# Reading a minibinder's interface with a bacterial RidA family protein

The binder covers an exposed strand near the start of this bacterial RidA family protein, a neighbouring loop, and a helix bearing both charged and nonpolar side chains.

Target sequence: MAMTEIYSAADFDHFQGDWRLSRAYDAGAFVFFSGVTGCRPDYSMADDPETQFRDAFRFLGAALKSVGLGFANVVEMTSYHVALRKHLEVFIKVKDEFVKPPYPAWSCIGTTELITEGTLVEIRVICRRPG

Starting binder, 94 residues: GVSLEERINRTVELMEEYGMENIKVYILSEEPDPPVYWVAKRKKNGNTAEISVFYDDGEASVDLYTNSKDPEDLEELAELVEELYELHEEMERA

A model of the two together, with the target as the first chain:
Amino acid sequence: MAMTEIYSAADFDHFQGDWRLSRAYDAGAFVFFSGVTGCRPDYSMADDPETQFRDAFRFLGAALKSVGLGFANVVEMTSYHVALRKHLEVFIKVKDEFVKPPYPAWSCIGTTELITEGTLVEIRVICRRPG
Amino acid sequence: GVSLEERINRTVELMEEYGMENIKVYILSEEPDPPVYWVAKRKKNGNTAEISVFYDDGEASVDLYTNSKDPEDLEELAELVEELYELHEEMERA
């Protein structure tokens, strides 16, 4: 207990101020999300790539839920990868845990680096709001 | 179900019982039953282990990463994983 650190939902919001971005930008029929990584509010990251990918989807899921949406509302996804081909099979396995049919339009792109050191994936989505 | 405080505290206590340290808890929304994410690490005899627990909407999943090849260490970590699943199932029945 004495060594336990607790981070709130508001601690995730400091990324908006730190980087001058909107976590979710509501444009009516569509909601645009800034890219989500497995980076925690204290800038820590899982050492294991599979866990990092799962964390990215978990944090994306939380961002979706915060505006009343879920993975079923995602109509377009772009994922940006460091060492794409090395990790692609594991990433697809993890993606299948969260993203179900009918699948969004998806682009999968390799890059040399992402903002926070150690980041292997960043996931950007666009959602359609029902109704 | 149990309170957010009880869910957090019981999960942390179980992790501590198995020698996990540097425990971090991330509460992922402001809603009454938010997703919660625990991460804990352990270093033992040059081996490292990281356990994470992700709770959302009545379901929990546990991930374990370790470089250990010590059979006793692996058995102990597997017991922790099993107990974490059992604990979260129990808390859902409460």

All structures and outcomes here are computed, and none has been confirmed by experiment. Substitutions are always in the binder, and each mutant is built from and compared with the template, the best design so far.

## The target's first strand and helix face

Q: Binder E16 hydrogen-bonds to the backbone of target M1, Y65 rests against target D48, and T66 has no steady partner. Is E16→K with Y65→S and T66→S a predicted gain, loss or neutral for binding?

A: Neutral. K16 meets target A2 instead, while S65 only grazes target D48. The template stays.

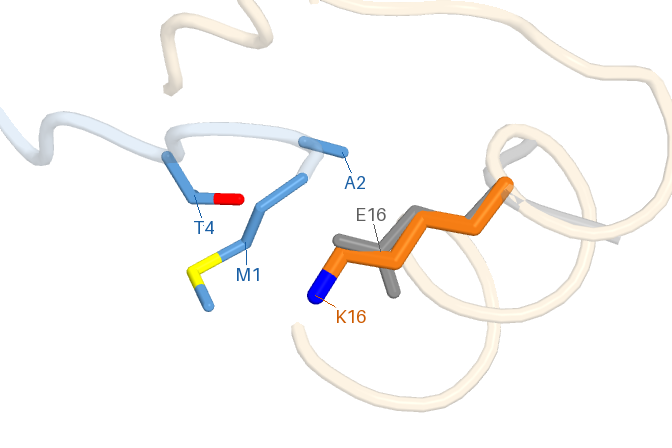
E16→K near target M1, A2 and T4, with the old side chain gray, the new one orange and target residues blue. In every panel, a dashed line is a polar contact in that particular model; the discussion ignores those that don't recur across predictions.

Q: Binder F54 touches target R58, D63 forms salt bridges with target R54 and R58, and Y65 touches target D48. Do F54→V, D63→L and Y65→I improve predicted binding?

A: No, it declines sharply. V54 and I65 keep their partners, but L63 loses the salt bridges. Leucine probably suits these arginines poorly, though its effect is not isolated.

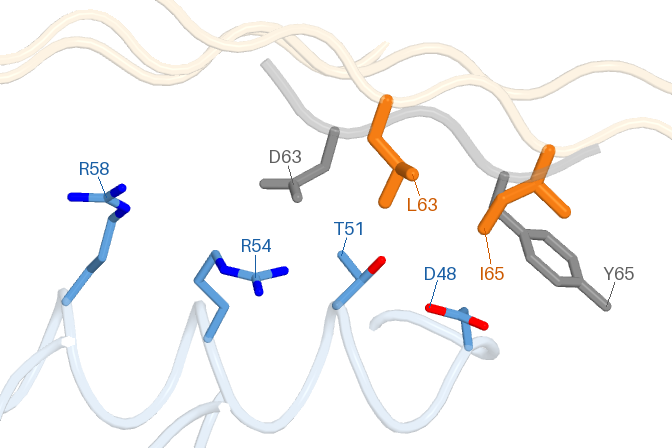
D63→L and Y65→I near target D48, T51, R54 and R58.

Q: Binder V25 pairs with the backbone of target E5 and Y7, S29 grazes target A9, and E50 forms a salt bridge with target R40. Can V25→I, S29→A and E50→R be made without losing binding?

A: Yes, binding is expected to hold steady, and the template stays. I25 preserves the pairing and reaches target T4. R50 bridges to target D48, perhaps replacing the lost attraction.

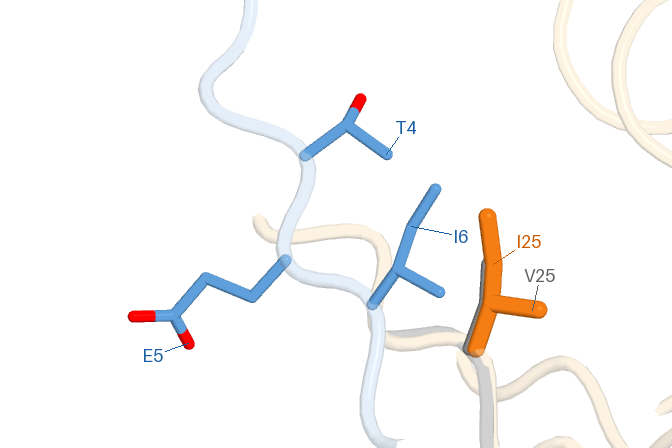
V25→I beside target T4, E5 and I6.

## Where the target's strand meets its loop

Q: Binder I8 grazes target I6, and D63 pairs with target R54 and R58. Binder Y26 lies against target Y7, R40 and P41, hydrogen-bonding to target D42 and S44. Do I8→Y, Y26→N and D63→W reduce affinity?

A: Yes, predicted affinity falls steeply. The binder cannot be placed reliably, so its new contacts are unknown. Removing both the tyrosine ring and the aspartate's charge is a plausible cause.

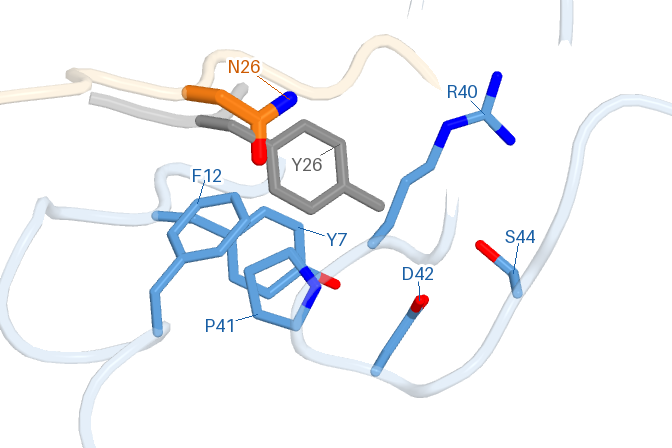
Y26→N with target Y7, R40, P41, D42 and S44.

Q: Binder E13 and E16 touch target M1, and Y26 hydrogen-bonds to the target loop. After E13→A, E16→K and Y26→F, how does the mutant compare with the template?

A: It is predicted to bind better and becomes the template. A13 has no steady contact, K16 meets target A2, and F26 lies against target Y7, R40, P41 and D42. The tyrosine's hydrogen bonds seem dispensable, but no single substitution can take the credit.

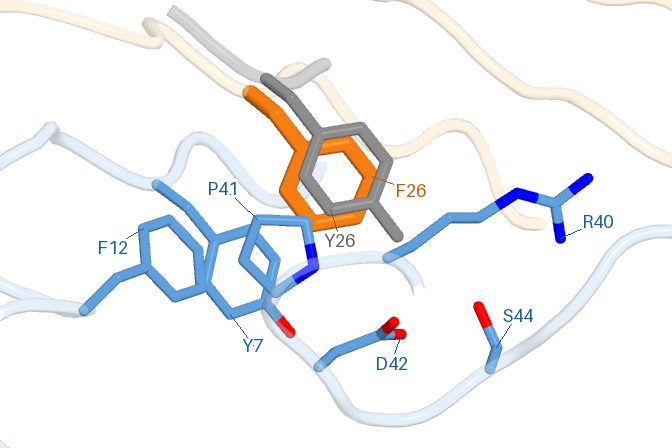
Y26→F among target Y7, R40, P41, D42 and S44.

Q: Binder F26 and V39 both touch target R40, while M15 has no steady partner. What do M15→L, F26→L and V39→S do to binding?

A: They enhance predicted binding and are carried forward. L26 keeps target Y7 and P41 and adds F12 and F59, while S39 hardly reaches target R40. The more nonpolar contacts may help, as may a new salt bridge from binder K41 to target D47.

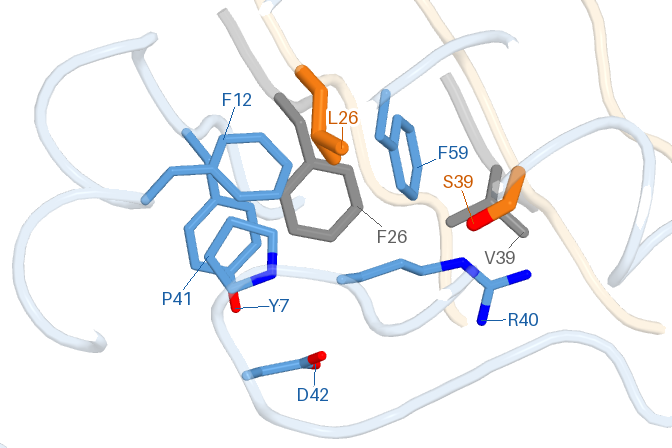
F26→L and V39→S near target Y7, F12, R40, P41 and F59.

Q: Binder L26 touches target Y7, F12, P41 and F59, and Y65 touches target D48. Is L26→F with Y65→V a predicted gain, loss or neutral?

A: A loss. F26 trades target F12 and F59 for R40 and D42, V65 still meets target D48, and binder K41 loses its salt bridge. Either substitution could be responsible.

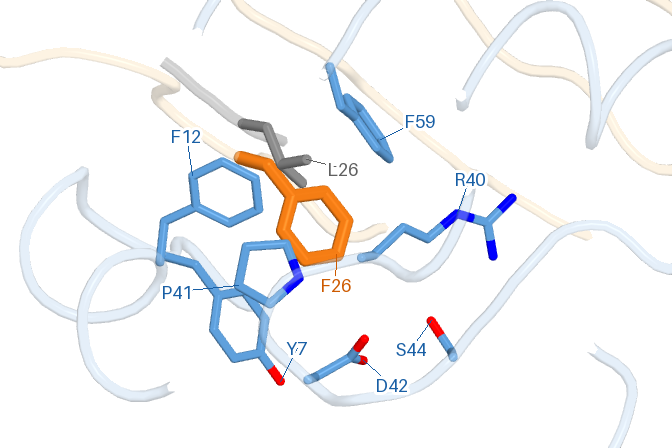
L26→F among target Y7, F12, R40, P41, D42 and F59.

Q: Binder V12 touches target T4, I27 touches target I6, and E50 hydrogen-bonds to the backbone of target D47 and D48. Do V12→S, I27→R and E50→D improve on the template?

A: No, modelled binding declines. R27 keeps the strand pairing but loses target I6, S12 only grazes target T4, and D50 sits by target D47 without the hydrogen bonds. Poorer packing and uncompensated repulsion may both contribute.

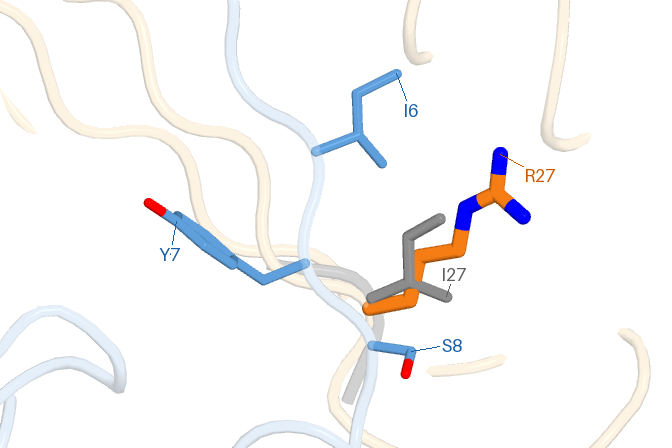
I27→R beside target I6, Y7 and S8.

## The nonpolar patch and the end of the target helix

Q: Binder L26 reaches target F12 and F59, and D56 forms a salt bridge with target K65. Can L26→F and D56→L be made without losing binding?

A: Yes, binding is expected to improve, and this mutant becomes the template. F26 returns to target R40 and D42. L56 lies against target K65, which gains a hydrogen bond with binder D33's backbone, and binder P35 meets target A62. Leucine may suit the lysine's hydrocarbon stem. Since L26→F lost alongside Y65→V, the accompanying substitution appears to matter.

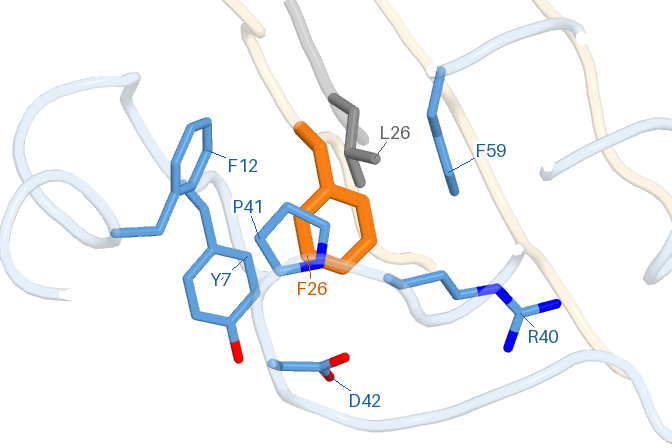
L26→F with target Y7, F12, R40, P41, D42 and F59.

Q: Binder N22 grazes target M3, L28 touches target F59 and A62, and S52 hydrogen-bonds to target R58. Do N22→V, L28→F and S52→W reduce affinity?

A: Yes, computed affinity drops greatly. V22 changes little, F28 adds target F12 and P41, and W52 leaves target R58 for R40. Binder K24 loses its salt bridge and Y37 its hydrogen bond to target D55, suggesting that the added bulk disturbs polar contacts.

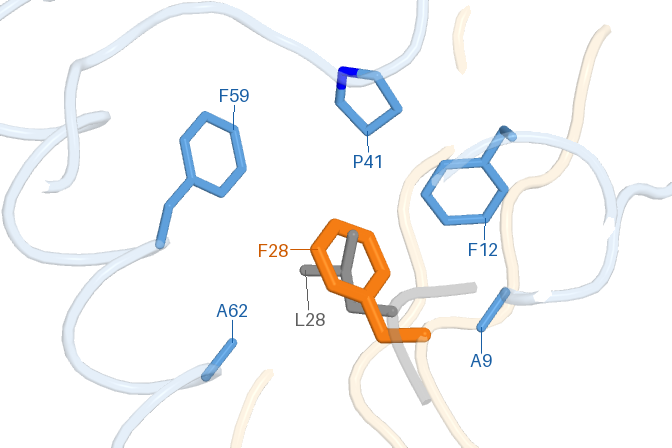
L28→F near target F12, P41, F59 and A62.

Q: Binder F26 lies against target Y7 and the loop, and L56 against target K65. Following F26→Y and L56→A, how does binding compare?

A: It is predicted to be far worse. Y26 hydrogen-bonds to target D42, but A56 has no steady contact, binder D33 loses its bond, and binder P35 leaves target A62. Alanine may be too short to support this corner, although the tyrosine could also contribute.

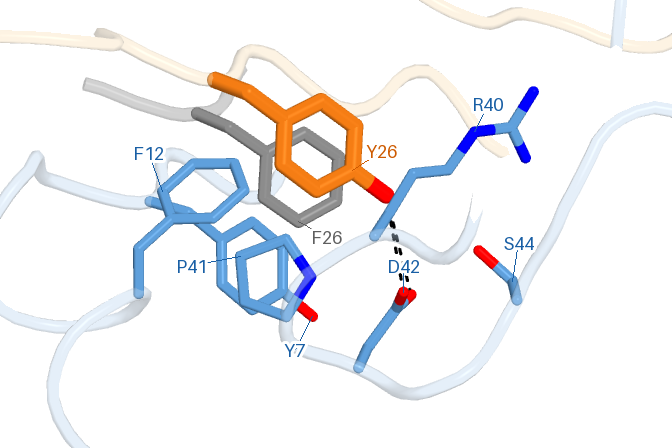
F26→Y among target Y7, F12, R40, P41 and D42.

Q: Binder L28 and P35 both touch target A62, while Y37 touches target F59 and hydrogen-bonds to target R40 and D55. What do L28→M, P35→L and Y37→F do?

A: They severely impair predicted binding. M28 trades target A62 for F12, L35 keeps target A62, and F37 merely touches target D55. The missing hydroxyl is a likely contributor, as is binder E31's lost salt bridge.

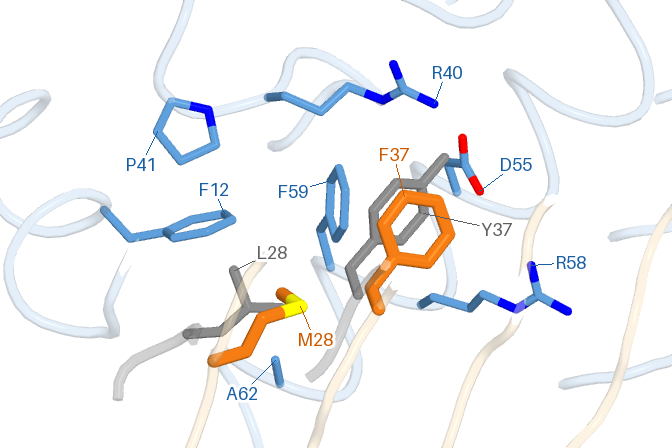
L28→M and Y37→F near target F12, R40, D55, F59 and A62.

Q: Binder F26 meets the target loop, L28 covers target F59 and A62, and E31 forms a salt bridge with target K65. Are F26→W, L28→E and E31→R together a predicted gain, loss or neutral?

A: A large loss. W26 keeps the same partners. E28 bridges to target R23 but sits near the like-charged target D11, and R31 shifts to target S66. Giving up both the nonpolar patch and the lysine pairing probably hurts.

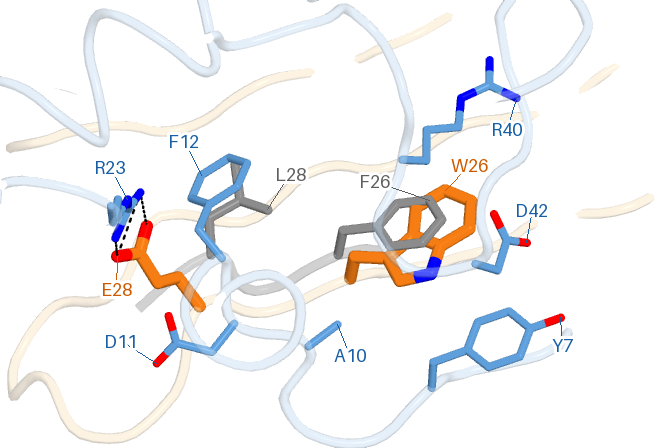
F26→W and L28→E near target Y7, D11, F12, R23 and R40.

Q: Binder F26 touches target R40, E50 forms a salt bridge with it, and L28 covers target F59 and A62. Do F26→V, L28→F and E50→Y improve binding?

A: No, predicted binding declines. V26 and F28 both reach target F12, but V26 loses target R40 and D42, and Y50 has no steady partner. A looser hold on the loop may explain it.

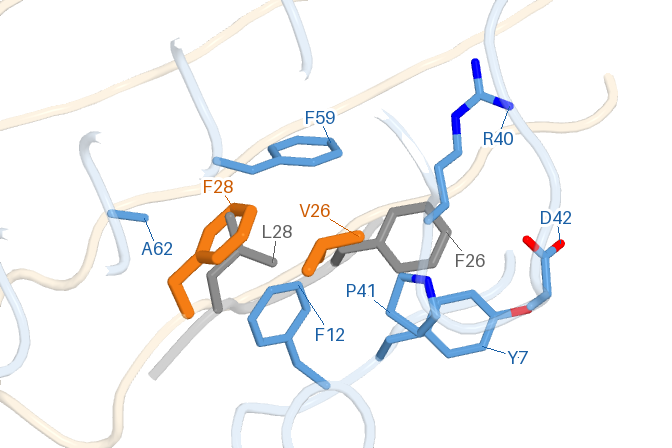
F26→V and L28→F near target Y7, F12, R40, F59 and A62.

Q: Binder V25 touches target I6, while F26 and E50 engage target R40. Can V25→K, F26→V and E50→D be made without losing binding?

A: No, binding is expected to drop sharply. K25 preserves the strand pairing, but V26 and D50 both lose target R40, and D50 remains near the acidic target D47. The shorter side chains probably lack the necessary reach.

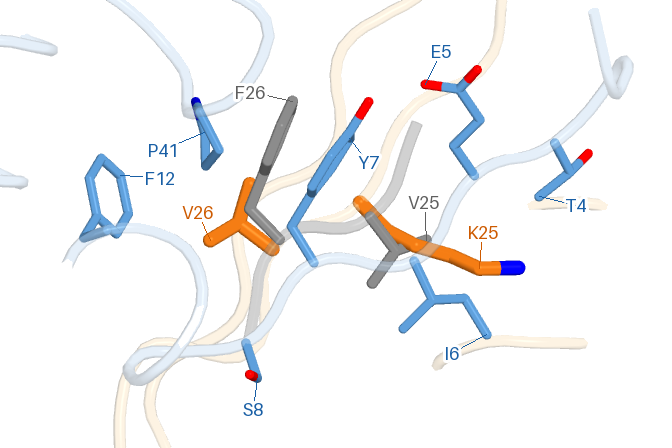
F26→V and V25→K beside target T4, I6, Y7, F12 and P41.

## The arginines of the target helix

Q: Binder D33's backbone bonds to target K65, F54 touches target R58, and D63 bonds to target T51 and R54. Do D33→Q, F54→E and D63→L reduce affinity?

A: Yes, modelled affinity falls greatly. E54 gains a salt bridge with target R58, but Q33 loses its contact, and L63 touches target E50 and T51 without polar bonds. The new bridge apparently cannot offset these losses.

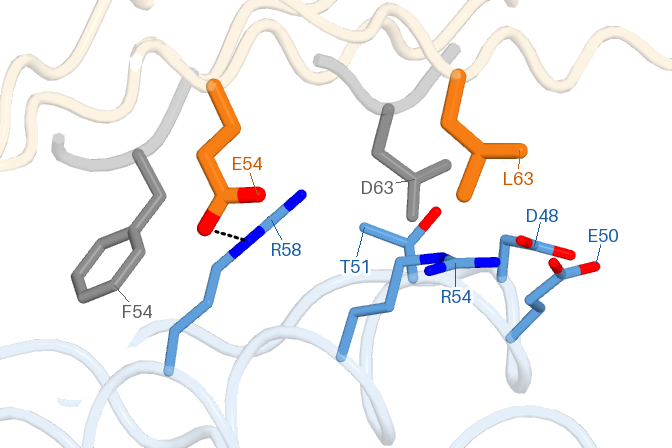
D63→L and F54→E near target E50, T51, R54 and R58.

Q: Binder I8 grazes target I6, while D57 and D63 form salt bridges with target K65 and R54, respectively. After I8→L, D57→S and D63→N, how does the mutant compare?

A: It is predicted to bind comparably, so the template stays. L8 has no steady contact, S57 still touches target K65, and N63 hydrogen-bonds to target T51 and R54. Hydrogen bonding may therefore matter more than charge at binder position 63.

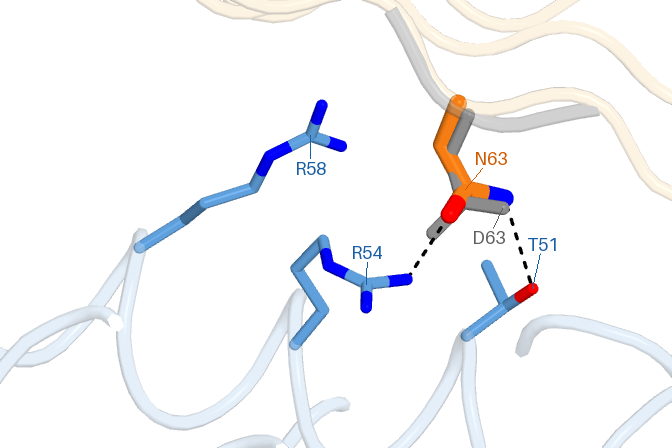
D63→N near target T51, R54 and R58.

## The whole interface

The best design carries E13→A, M15→L, E16→K, Y26→F, V39→S and D56→L, and is predicted to bind far better than the starting binder.

Final sequence: GVSLEERINRTVALLKEYGMENIKVFILSEEPDPPVYWSAKRKKNGNTAEISVFYLDGEASVDLYTNSKDPEDLEELAELVEELYELHEEMERA

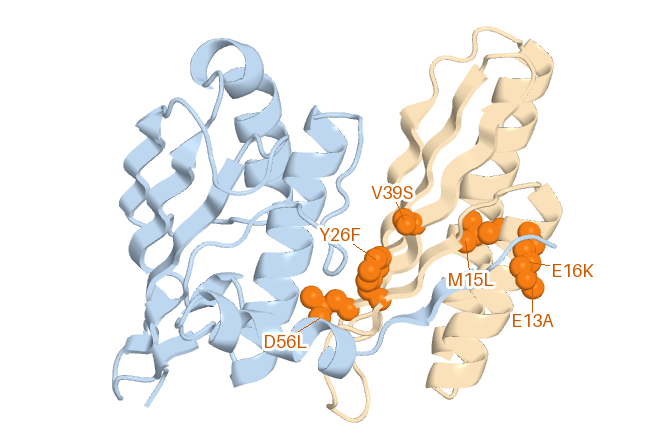
The final complex, with the target pale blue, the binder pale orange and side chains that differ from the start as orange spheres.

The predictions favor a binder strand whose positions 23, 25 and 27 pair with the backbone of target E5, Y7 and A9. Side-chain preferences are less certain, because substitutions always came in groups. Binder position 26 does best with phenylalanine or leucine between target Y7 and P41, and position 28 with leucine over target F59 and A62. Target K65 appears to welcome leucine at binder position 56, with glutamate nearby at 31.

Around these nonpolar contacts, the predictions favor polar groups with enough reach: binder Y37 for target D55, binder E50 for target R40 and the loop backbone, binder S52 for target R58, and aspartate or asparagine at 63 for target T51 and R54. They disfavor combinations that shrink binder position 26 to valine or asparagine, replace L28, shorten E50 or L56, strip the hydroxyl from Y37, or put a bulky nonpolar side chain at 52 or 63.